Design review of a minibinder against a GNAT family N-acetyltransferase

The target is a GNAT family N-acetyltransferase from Rheinheimera baltica, possibly one domain of the protein: MAIRIAPLVASDKTLFIALCTNQTIMQYVYTPLTVTQAAKLFAERLVPWHHKSSGWLSYTLVETVTEKKVGTIGLKIIDHQAAVAEVGFMLLSDAQGKGYASQALGLLCKQAFSVLKLHKLVAVCAAENSASVALLQKQGFQLEERLKNNTEINGVFVDDLRYGLVNNTVGNGYFLENN

The starting design is a minibinder of 65 residues: MEEIKELLDRFKEKFPDLKNFDPDKLFEELKEAGYPQLFLYAEDKKGKKYDIFIDAYEEKIYYWR

The two are predicted to dock like this:
Amino acid sequence: MAIRIAPLVASDKTLFIALCTNQTIMQYVYTPLTVTQAAKLFAERLVPWHHKSSGWLSYTLVETVTEKKVGTIGLKIIDHQAAVAEVGFMLLSDAQGKGYASQALGLLCKQAFSVLKLHKLVAVCAAENSASVALLQKQGFQLEERLKNNTEINGVFVDDLRYGLVNNTVGNGYFLENN
Amino acid sequence: MEEIKELLDRFKEKFPDLKNFDPDKLFEELKEAGYPQLFLYAEDKKGKKYDIFIDAYEEKIYYWR
């Protein structure tokens, strides 16, 4: 089923809180947030973004047939001089296993490399998150580092894997603009 | 924002066979965003796939096919 990614807007607050507070969704990400913590983070994600921003550029994943919003995806520039950004995504439990994250990540990579002209994307996930590992590998990310005891989730430190994808795109795209 | 609506209409005119590319719906979605940019996959009648990125700040529509 095809998806699109749409800008995160104020009406997405309920979706965002549901993602961040869910134990199953967050089991490999971080300790689930309280509702208050998730609402505060959501407000930060709504701050208008531009290419010099230090916050997240955030989108929702939308099923095109049903118009249901099923997750979030985004990037944050972590080194403006080197043009490196971190990517991240979260899906509702019933939207997992349908190829949606893979499709959304493909679109985000095209924006990052062709439009934003970023040099490199990085992704960090728990070593036990086999679904995210498989997705990153399928998208061409290369394992760069295992970070021992890097993230505490529900009182337990877990290893993370850091993946990288370097921009090797040569201007394949076209554009239309007004004059 | 009116400039991006004209651009969406021109894009549909250039690629009239695209499915799931509705300028009016896309325009309304962009109006509410703090960073009005949108990605979608589209296909034409022959099954040719397009990735489309709409940027209302830069007033550009990028596409890959």
């Amino acid at each position: 089923m095809a998806i699109r990614i749409a800008p995160l807007v104020a009406s997405d607050k309920t979706l965002f809180i549901a993602l961040c507070t869910n134990q199953t969704i967050m089991q490999y990400v971080y300790t689930p947030l309280t509702v208050t913590q998730a609402a505060k983070l959501f407000a930060e994600r709504l701050v208008p973004w531009h290419h010099k921003s230090s916050g997240w550029l955030s989108y929702t994943l939308v099923e095109t047939v049903t118009e249901k919003k099923v997750g979030t995806i985004g990037l944050k520039i972590i080194d403006h001089q080197a043009a490196v950004a971190e990517v991240g995504f979260m899906l509702l439990s019933d939207a997992q296993g349908k190829g949606y994250a893979s499709q959304a990540l493909g679109l985000l990579c095209k924006q990052a490399f062709s439009v934003l002209k970023l040099h490199k994307l990085v992704a960090v996930c728990a070593a036990e998150n086999s679904a995210s590992v498989a997705l990153l590998q399928k998208q061409g990310f290369q394992l760069e580092e295992r970070l021992k005891n890097n993230t505490e989730i529900n009182g337990v430190f877990v290893d993370d894997l850091r993946y990288g994808l370097v921009n090797n795109t040569v201007g394949n795209g076209y554009f239309l603009e007004n004059n | 924002m009116e400039e991006i609506k004209e651009l969406l209409d021109r894009f549909k005119e250039k690629f009239p066979d695209l499915k799931n590319f509705d300028p009016d719906k896309l325009f309304e979605e962009l109006k509410e965003a703090g960073y009005p940019q949108l990605f979608l996959y589209a296909e034409d009648k022959k099954g040719k796939k397009y990735d489309i990125f709409i940027d209302a700040y830069e007033e550009k529509i990028y596409y890959w096919r």

Every structure and effect on binding described here comes from a prediction model, not from laboratory measurement.

The binder has two helices and three strands. Its first strand pairs with the target's N-terminal strand, through backbone hydrogen bonds between binder F39 and target I5. Its third strand pairs with the target's C-terminal tail, binder I61 with target L176 and binder Y63 with target Y174. Between these pairings, the binder's sheet covers a target helix bearing L107, K110, Q111 and V115. The binder's first helix lies over the tail, and its second forms a salt bridge to target R4.

Step 1. The edits are A33G and Y41L. Binder A33, in a loop, rests against target P7, while Y41, on the first strand, lies on target L107 and hydrogen-bonds to the backbone of target Q103. Computed binding is about the same, and neither edit is kept. G33 only grazes target V9, L41 sits against target Q103 and L107 without the hydrogen bond, and binder Y35 leaves target L57. Both edits may be harmless, or their effects may cancel.

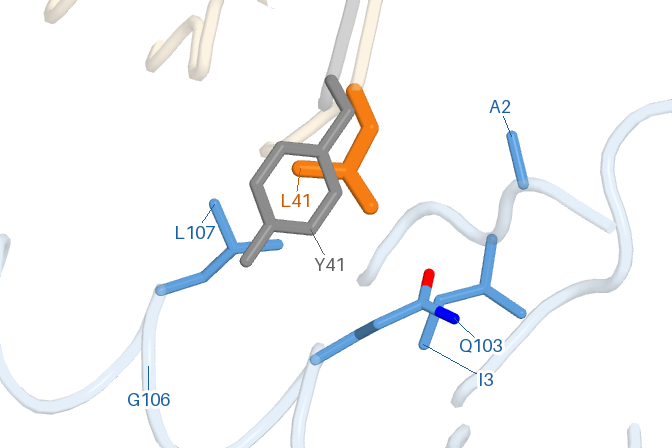
Y41L beside target I3, Q103 and L107, with the old side chain in gray, the new one in orange and target residues in blue. Throughout, dashed lines are the polar contacts of just the one model drawn; a bond that most other predictions lack is treated as absent in the text.

Step 2. E59K reverses a charge on the binder's third strand, where the glutamate only brushes target L176, E177 and N178. The edit is predicted to be tolerated but brings no gain, so the starting design stays. The model cannot place this variant with confidence, which leaves the result uncertain. The glutamate's marginal contact may explain why so little changes.

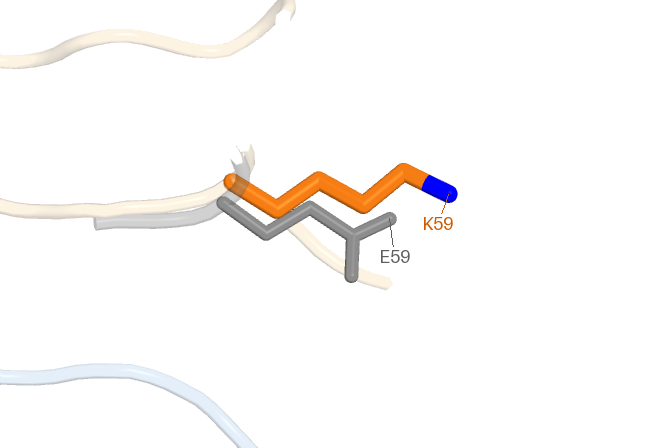
E59K, with no target residue near enough to be drawn.

Step 3. Y62E replaces a third-strand tyrosine that lies against target V115 and F175. The variant is predicted to bind more weakly and is dropped. It has no reliable pose, but a charged carboxylate is probably a poor substitute for a ring between these nonpolar side chains.

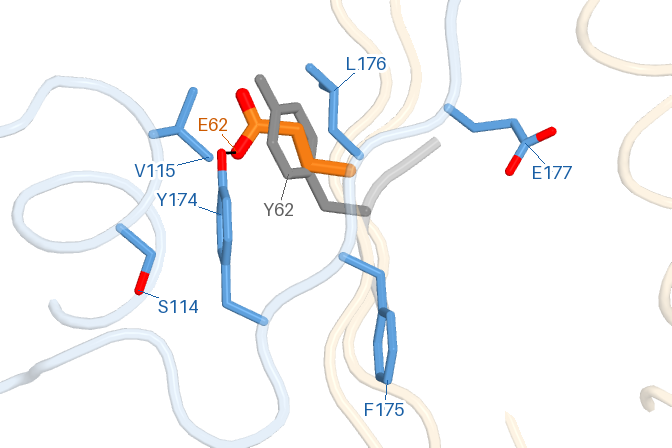
Y62E near target V115, Y174, F175 and L176.

Step 4. R10L changes the binder's first helix, where the arginine leans on target L176 and hydrogen-bonds to target N178 and the backbone of target E177. Computed binding goes down, and the arginine stays. The model is unsure where the variant sits. Leucine could supply nonpolar contact, but it lacks the reach and hydrogen-bond donors that seem useful along this tail.

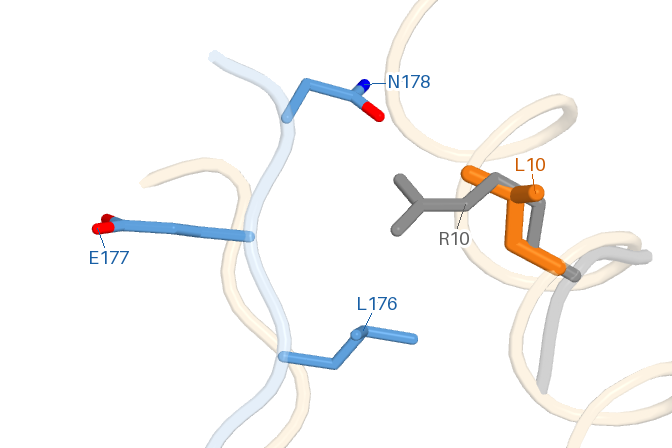
R10L beside target L176, E177 and N178.

Step 5. R10K puts lysine in place of the same arginine, with its contacts to target L176, E177 and N178. By the model, this variant is about as likely to bind as the best design so far, and it is not carried forward. K10 makes only glancing contact with those residues, and binder Q37 loses a hydrogen bond to target Q111. Taken with the leucine result, this suggests that a long, positive side chain matters more than the arginine's particular hydrogen bonds.

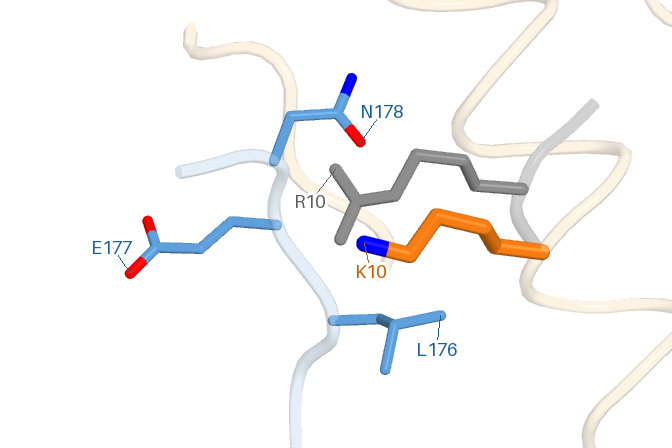
R10K beside target L176, E177 and N178.

Step 6. Y63T alters a third-strand residue that pairs with the backbone of target Y174 and rests its ring against target Y174 and F175. The edit is predicted to be damaging and is discarded. No dependable pose emerges. Threonine suits strands and retains the backbone groups needed for pairing, so the missing aromatic surface is the likelier cause.

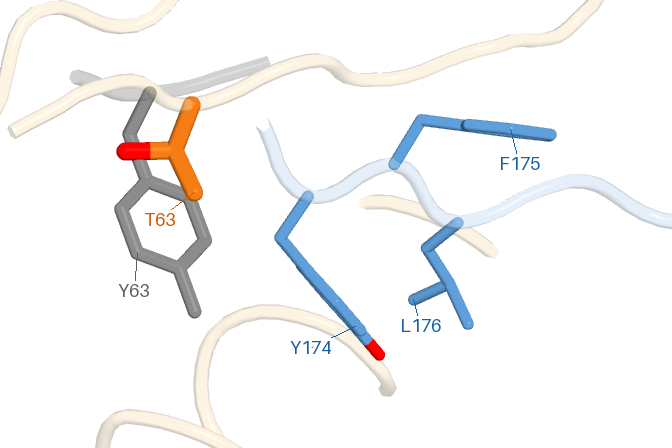
Y63T next to target Y174, F175 and L176.

Step 7. E29D and F39M are made together. Binder E29, on the second helix, forms the salt bridge with target R4, and F39 pairs with target I5 while contacting target I5, L107 and Q111. The variant is predicted to bind more tightly and becomes the best design so far. D29 keeps the salt bridge, and M39 keeps its predecessor's contacts while also reaching target Y59 and L108. The first helix shifts along the tail, with binder E3 and R10 now bonding to target N179. Flexible methionine may fit the space between the target's strand and helix better than a rigid ring, though neither edit is tested alone.

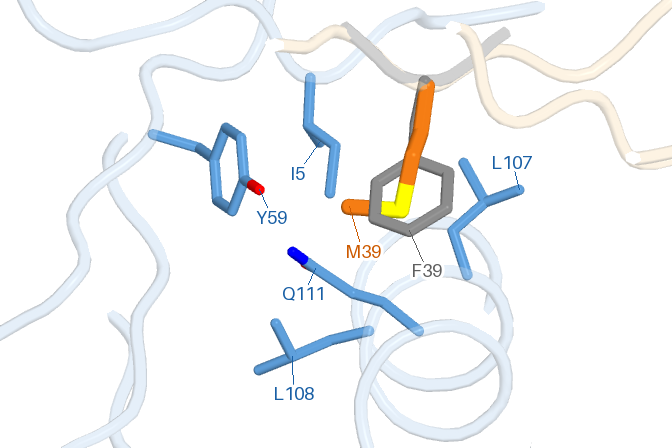
F39M among target I5, Y59, L107, L108 and Q111.

Step 8. E3Q and R10S both fall on the first helix, at residues that now hydrogen-bond to target N179, E3 through a backbone contact. This variant is less likely to bind, by the model, and is set aside. Its placement is uncertain. Losing the long, positive side chain at binder position 10 would fit the leucine and lysine results, but E3Q may also contribute.

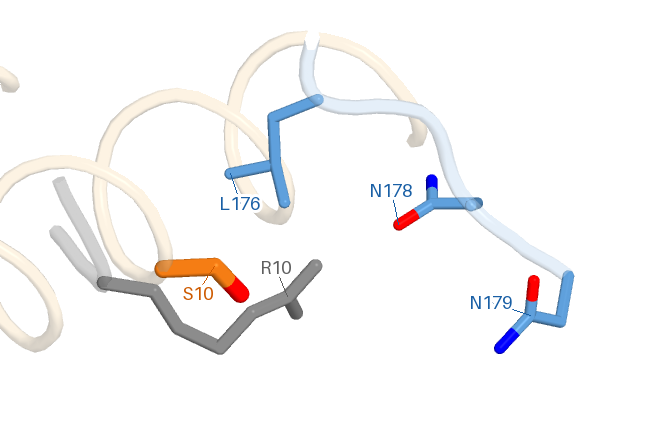
R10S near target L176, N178 and N179.

Step 9. Y41V and F53A replace aromatic residues in the binder's sheet. Y41 now rests against target Q103, and F53, on the second strand, covers target Q111 and V115. Computed binding goes up, and both edits are carried forward. V41 contacts target Q103 and L107 and adds backbone hydrogen bonding with target I3, while A53 scarcely reaches target V115. The first helix returns toward its original contacts on the tail. Valine favors strands, and removing bulk may let the sheet settle closer and extend its pairing, but the credit cannot be divided between the edits.

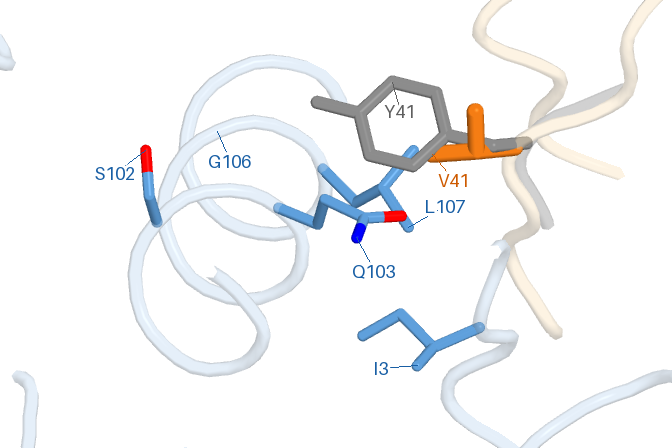
Y41V beside target I3, Q103 and L107.

Step 10. The edits are L38S and D51E. Binder L38, on the first strand, lightly touches target I5, A6 and P7, while D51, on the second, lies against target L107 and K110 and forms a salt bridge with the latter. The variant is predicted to bind much more weakly, and neither edit is kept. S38 gains a hydrogen bond to the backbone of target I5, and E51 retains the salt bridge but no longer lies closely against target K110. Binder Y35 comes away from target W49 and L57, and binder R10 loses its bond to target E177. The leucine may have supported the binder's own fold, or the longer acid may shift the sheet.

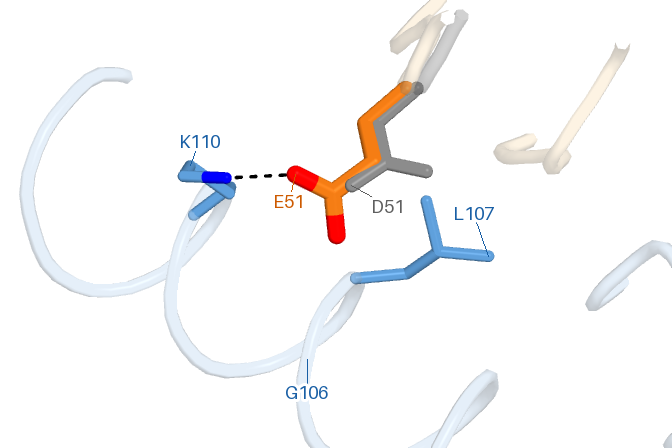
D51E beside target G106, L107 and K110.

Step 11. W64Q replaces the tryptophan at the end of the third strand, which lies across target K110, S114 and G173. Computed binding drops sharply, so the tryptophan stays. The variant cannot be placed reliably. Glutamine probably cannot reproduce the broad, flat surface that spans the target's helix and the start of its tail.

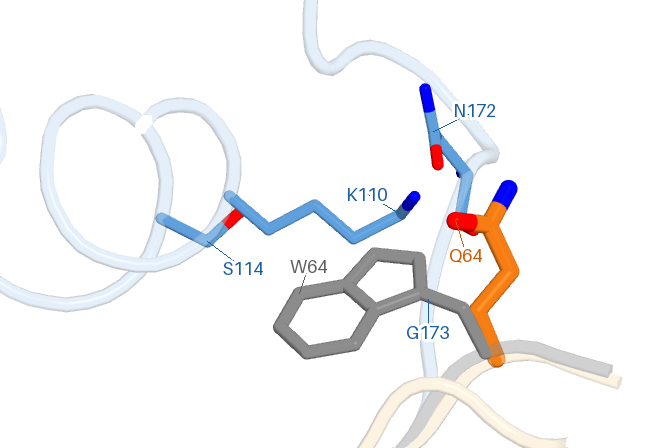
W64Q laid onto the earlier design's pose, near target K110, S114, N172 and G173.

Step 12. F11M and I61F change residues that both meet target L176, F11 from the first helix and I61 through backbone pairing. Together they are predicted to be severely damaging, and both are dropped. The model offers no trustworthy pose. Exchanging these nonpolar shapes may disturb how the binder's helix and strand fit together around the tail, though either edit could be responsible.

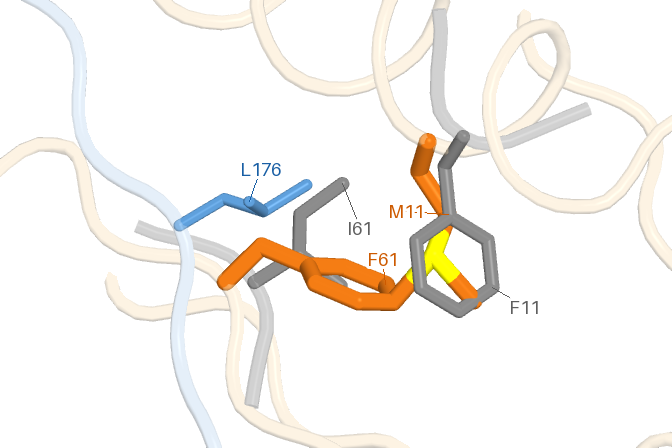
I61F and F11M near target L176.

Step 13. A33G is now made alone, removing the loop methyl group that rests against target P7. The variant is predicted to bind much more tightly and becomes the best design so far. G33 merely skims target P7, L8 and V9. The first helix shifts again, with binder E3 and R10 bonding to target N179 and binder F11 meeting target E177. The local contacts do not explain so large a gain, though glycine may let the loop take a less strained shape. The same edit gave no net gain alongside Y41L in step 1, so its benefit may depend on the surrounding sequence.

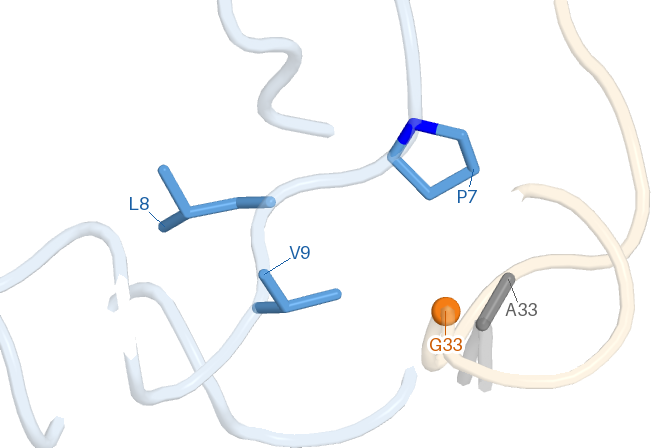
A33G beside target P7, L8 and V9.

Step 14. L7P puts proline into the first helix, where the leucine lies against target E177 and N178. By the model, the variant is far less likely to bind, and it is discarded. Its pose is unresolved. Proline lacks the backbone hydrogen-bond donor a helix needs, so it probably distorts this helix as well as removing the leucine's contacts.

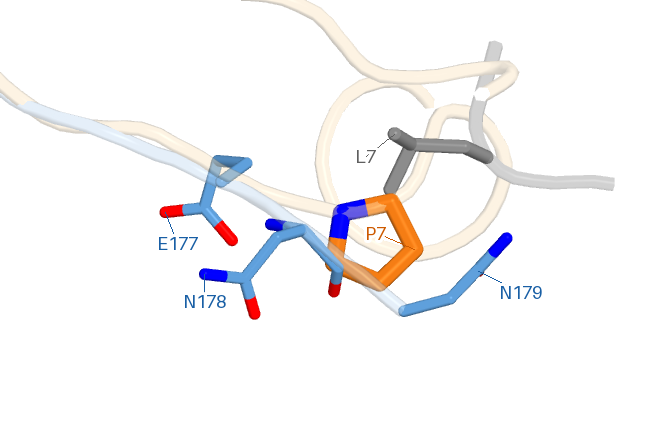
L7P laid onto the earlier design's pose, near target E177, N178 and N179.

Step 15. Q37L and E59D change binder strand residues that hydrogen-bond to target Q111 and N179, respectively. Computed binding goes down, and neither edit is kept. L37 sits loosely among target residues that include W49, L57, Y59 and Q111, and D59 makes only faint contact with the tail. Both hydrogen bonds are gone, and the first helix loses its bonds to target N179. Leucine seems to gain no snug fit in exchange for the polar contact, but the shorter acid may share the blame.

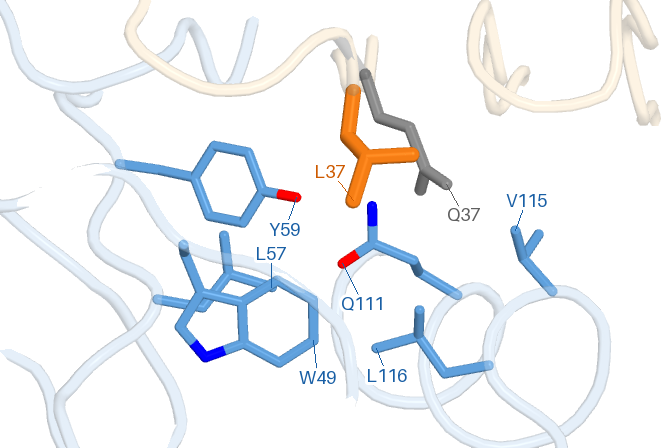
Q37L among target W49, L57, Y59, Q111, V115 and L116.

Step 16. The edits are E3D and D29Y. Binder E3 has a backbone hydrogen bond with target N179, while D29 forms the salt bridge with target R4 and touches target A6. The variant is predicted to bind far more weakly and is dropped. Y29 lies against target R4 and hydrogen-bonds to it and to target E67, but the charge pair is lost. D3 bonds to target N178 instead, and binder F11 and K14 leave target E177. The missing salt bridge is a plausible cause, although the rearranged tail contacts may matter too.

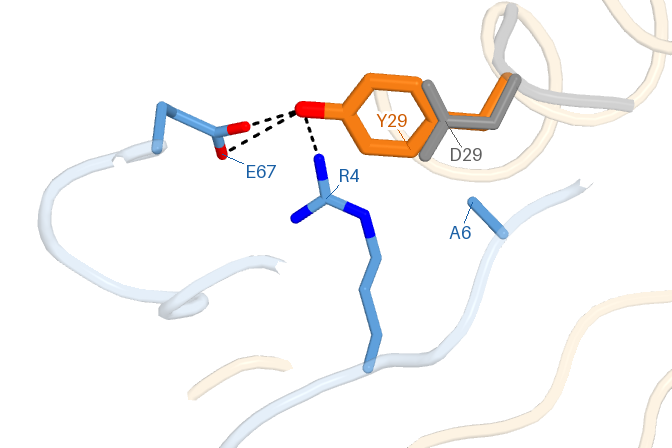
D29Y beside target R4, A6 and E67.

The best design overall comes from step 13 and carries E29D, A33G, F39M, Y41V and F53A. It is predicted to bind much more tightly than the starting design, and the model is confident of its interface. The third-strand pairing has moved by one residue, so binder I61 now pairs with target E177 and binder Y63 with target F175.

The final sequence is: MEEIKELLDRFKEKFPDLKNFDPDKLFEDLKEGGYPQLMLVAEDKKGKKYDIAIDAYEEKIYYWR

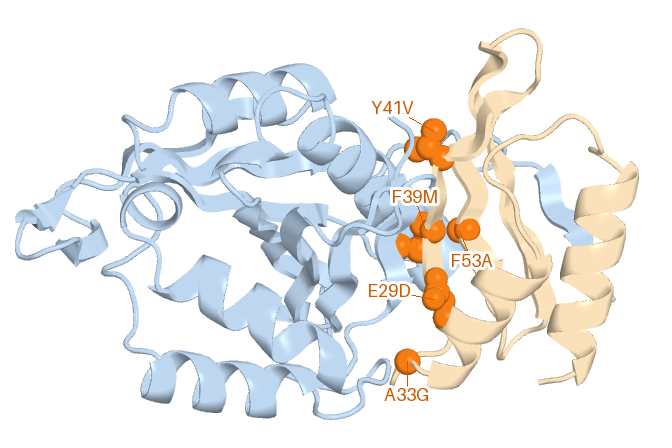
The whole final complex, with the target in pale blue, the binder in pale orange and the side chains that differ from the start as orange spheres.

For this target, the predictions favor a binder that pairs backbone to backbone with both terminal segments and covers the helix between them. Near target I3, I5 and L107, they favor methionine at binder position 39 and valine at 41, with a small residue at 53 and glycine in the loop at 33. Only the glycine's benefit is seen in isolation. Against target K110, S114, V115 and the tail, the large aromatics at binder positions 62, 63 and 64 have the clearest support. The favored design also has aspartates at 29 and 51 facing target R4 and K110, glutamine at 37 facing target Q111, and a long, positive residue at 10 beside the tail.

The predictions argue against small or polar replacements for those aromatics, proline in the first helix, and loss of the positive side chain at binder position 10. Paired edits also advise caution about removing the acid at 29, lengthening the one at 51, or disturbing binder F11, L38 and I61. New hydrogen bonds alone are a poor guide here, since some of the variants predicted to be much weaker gain them.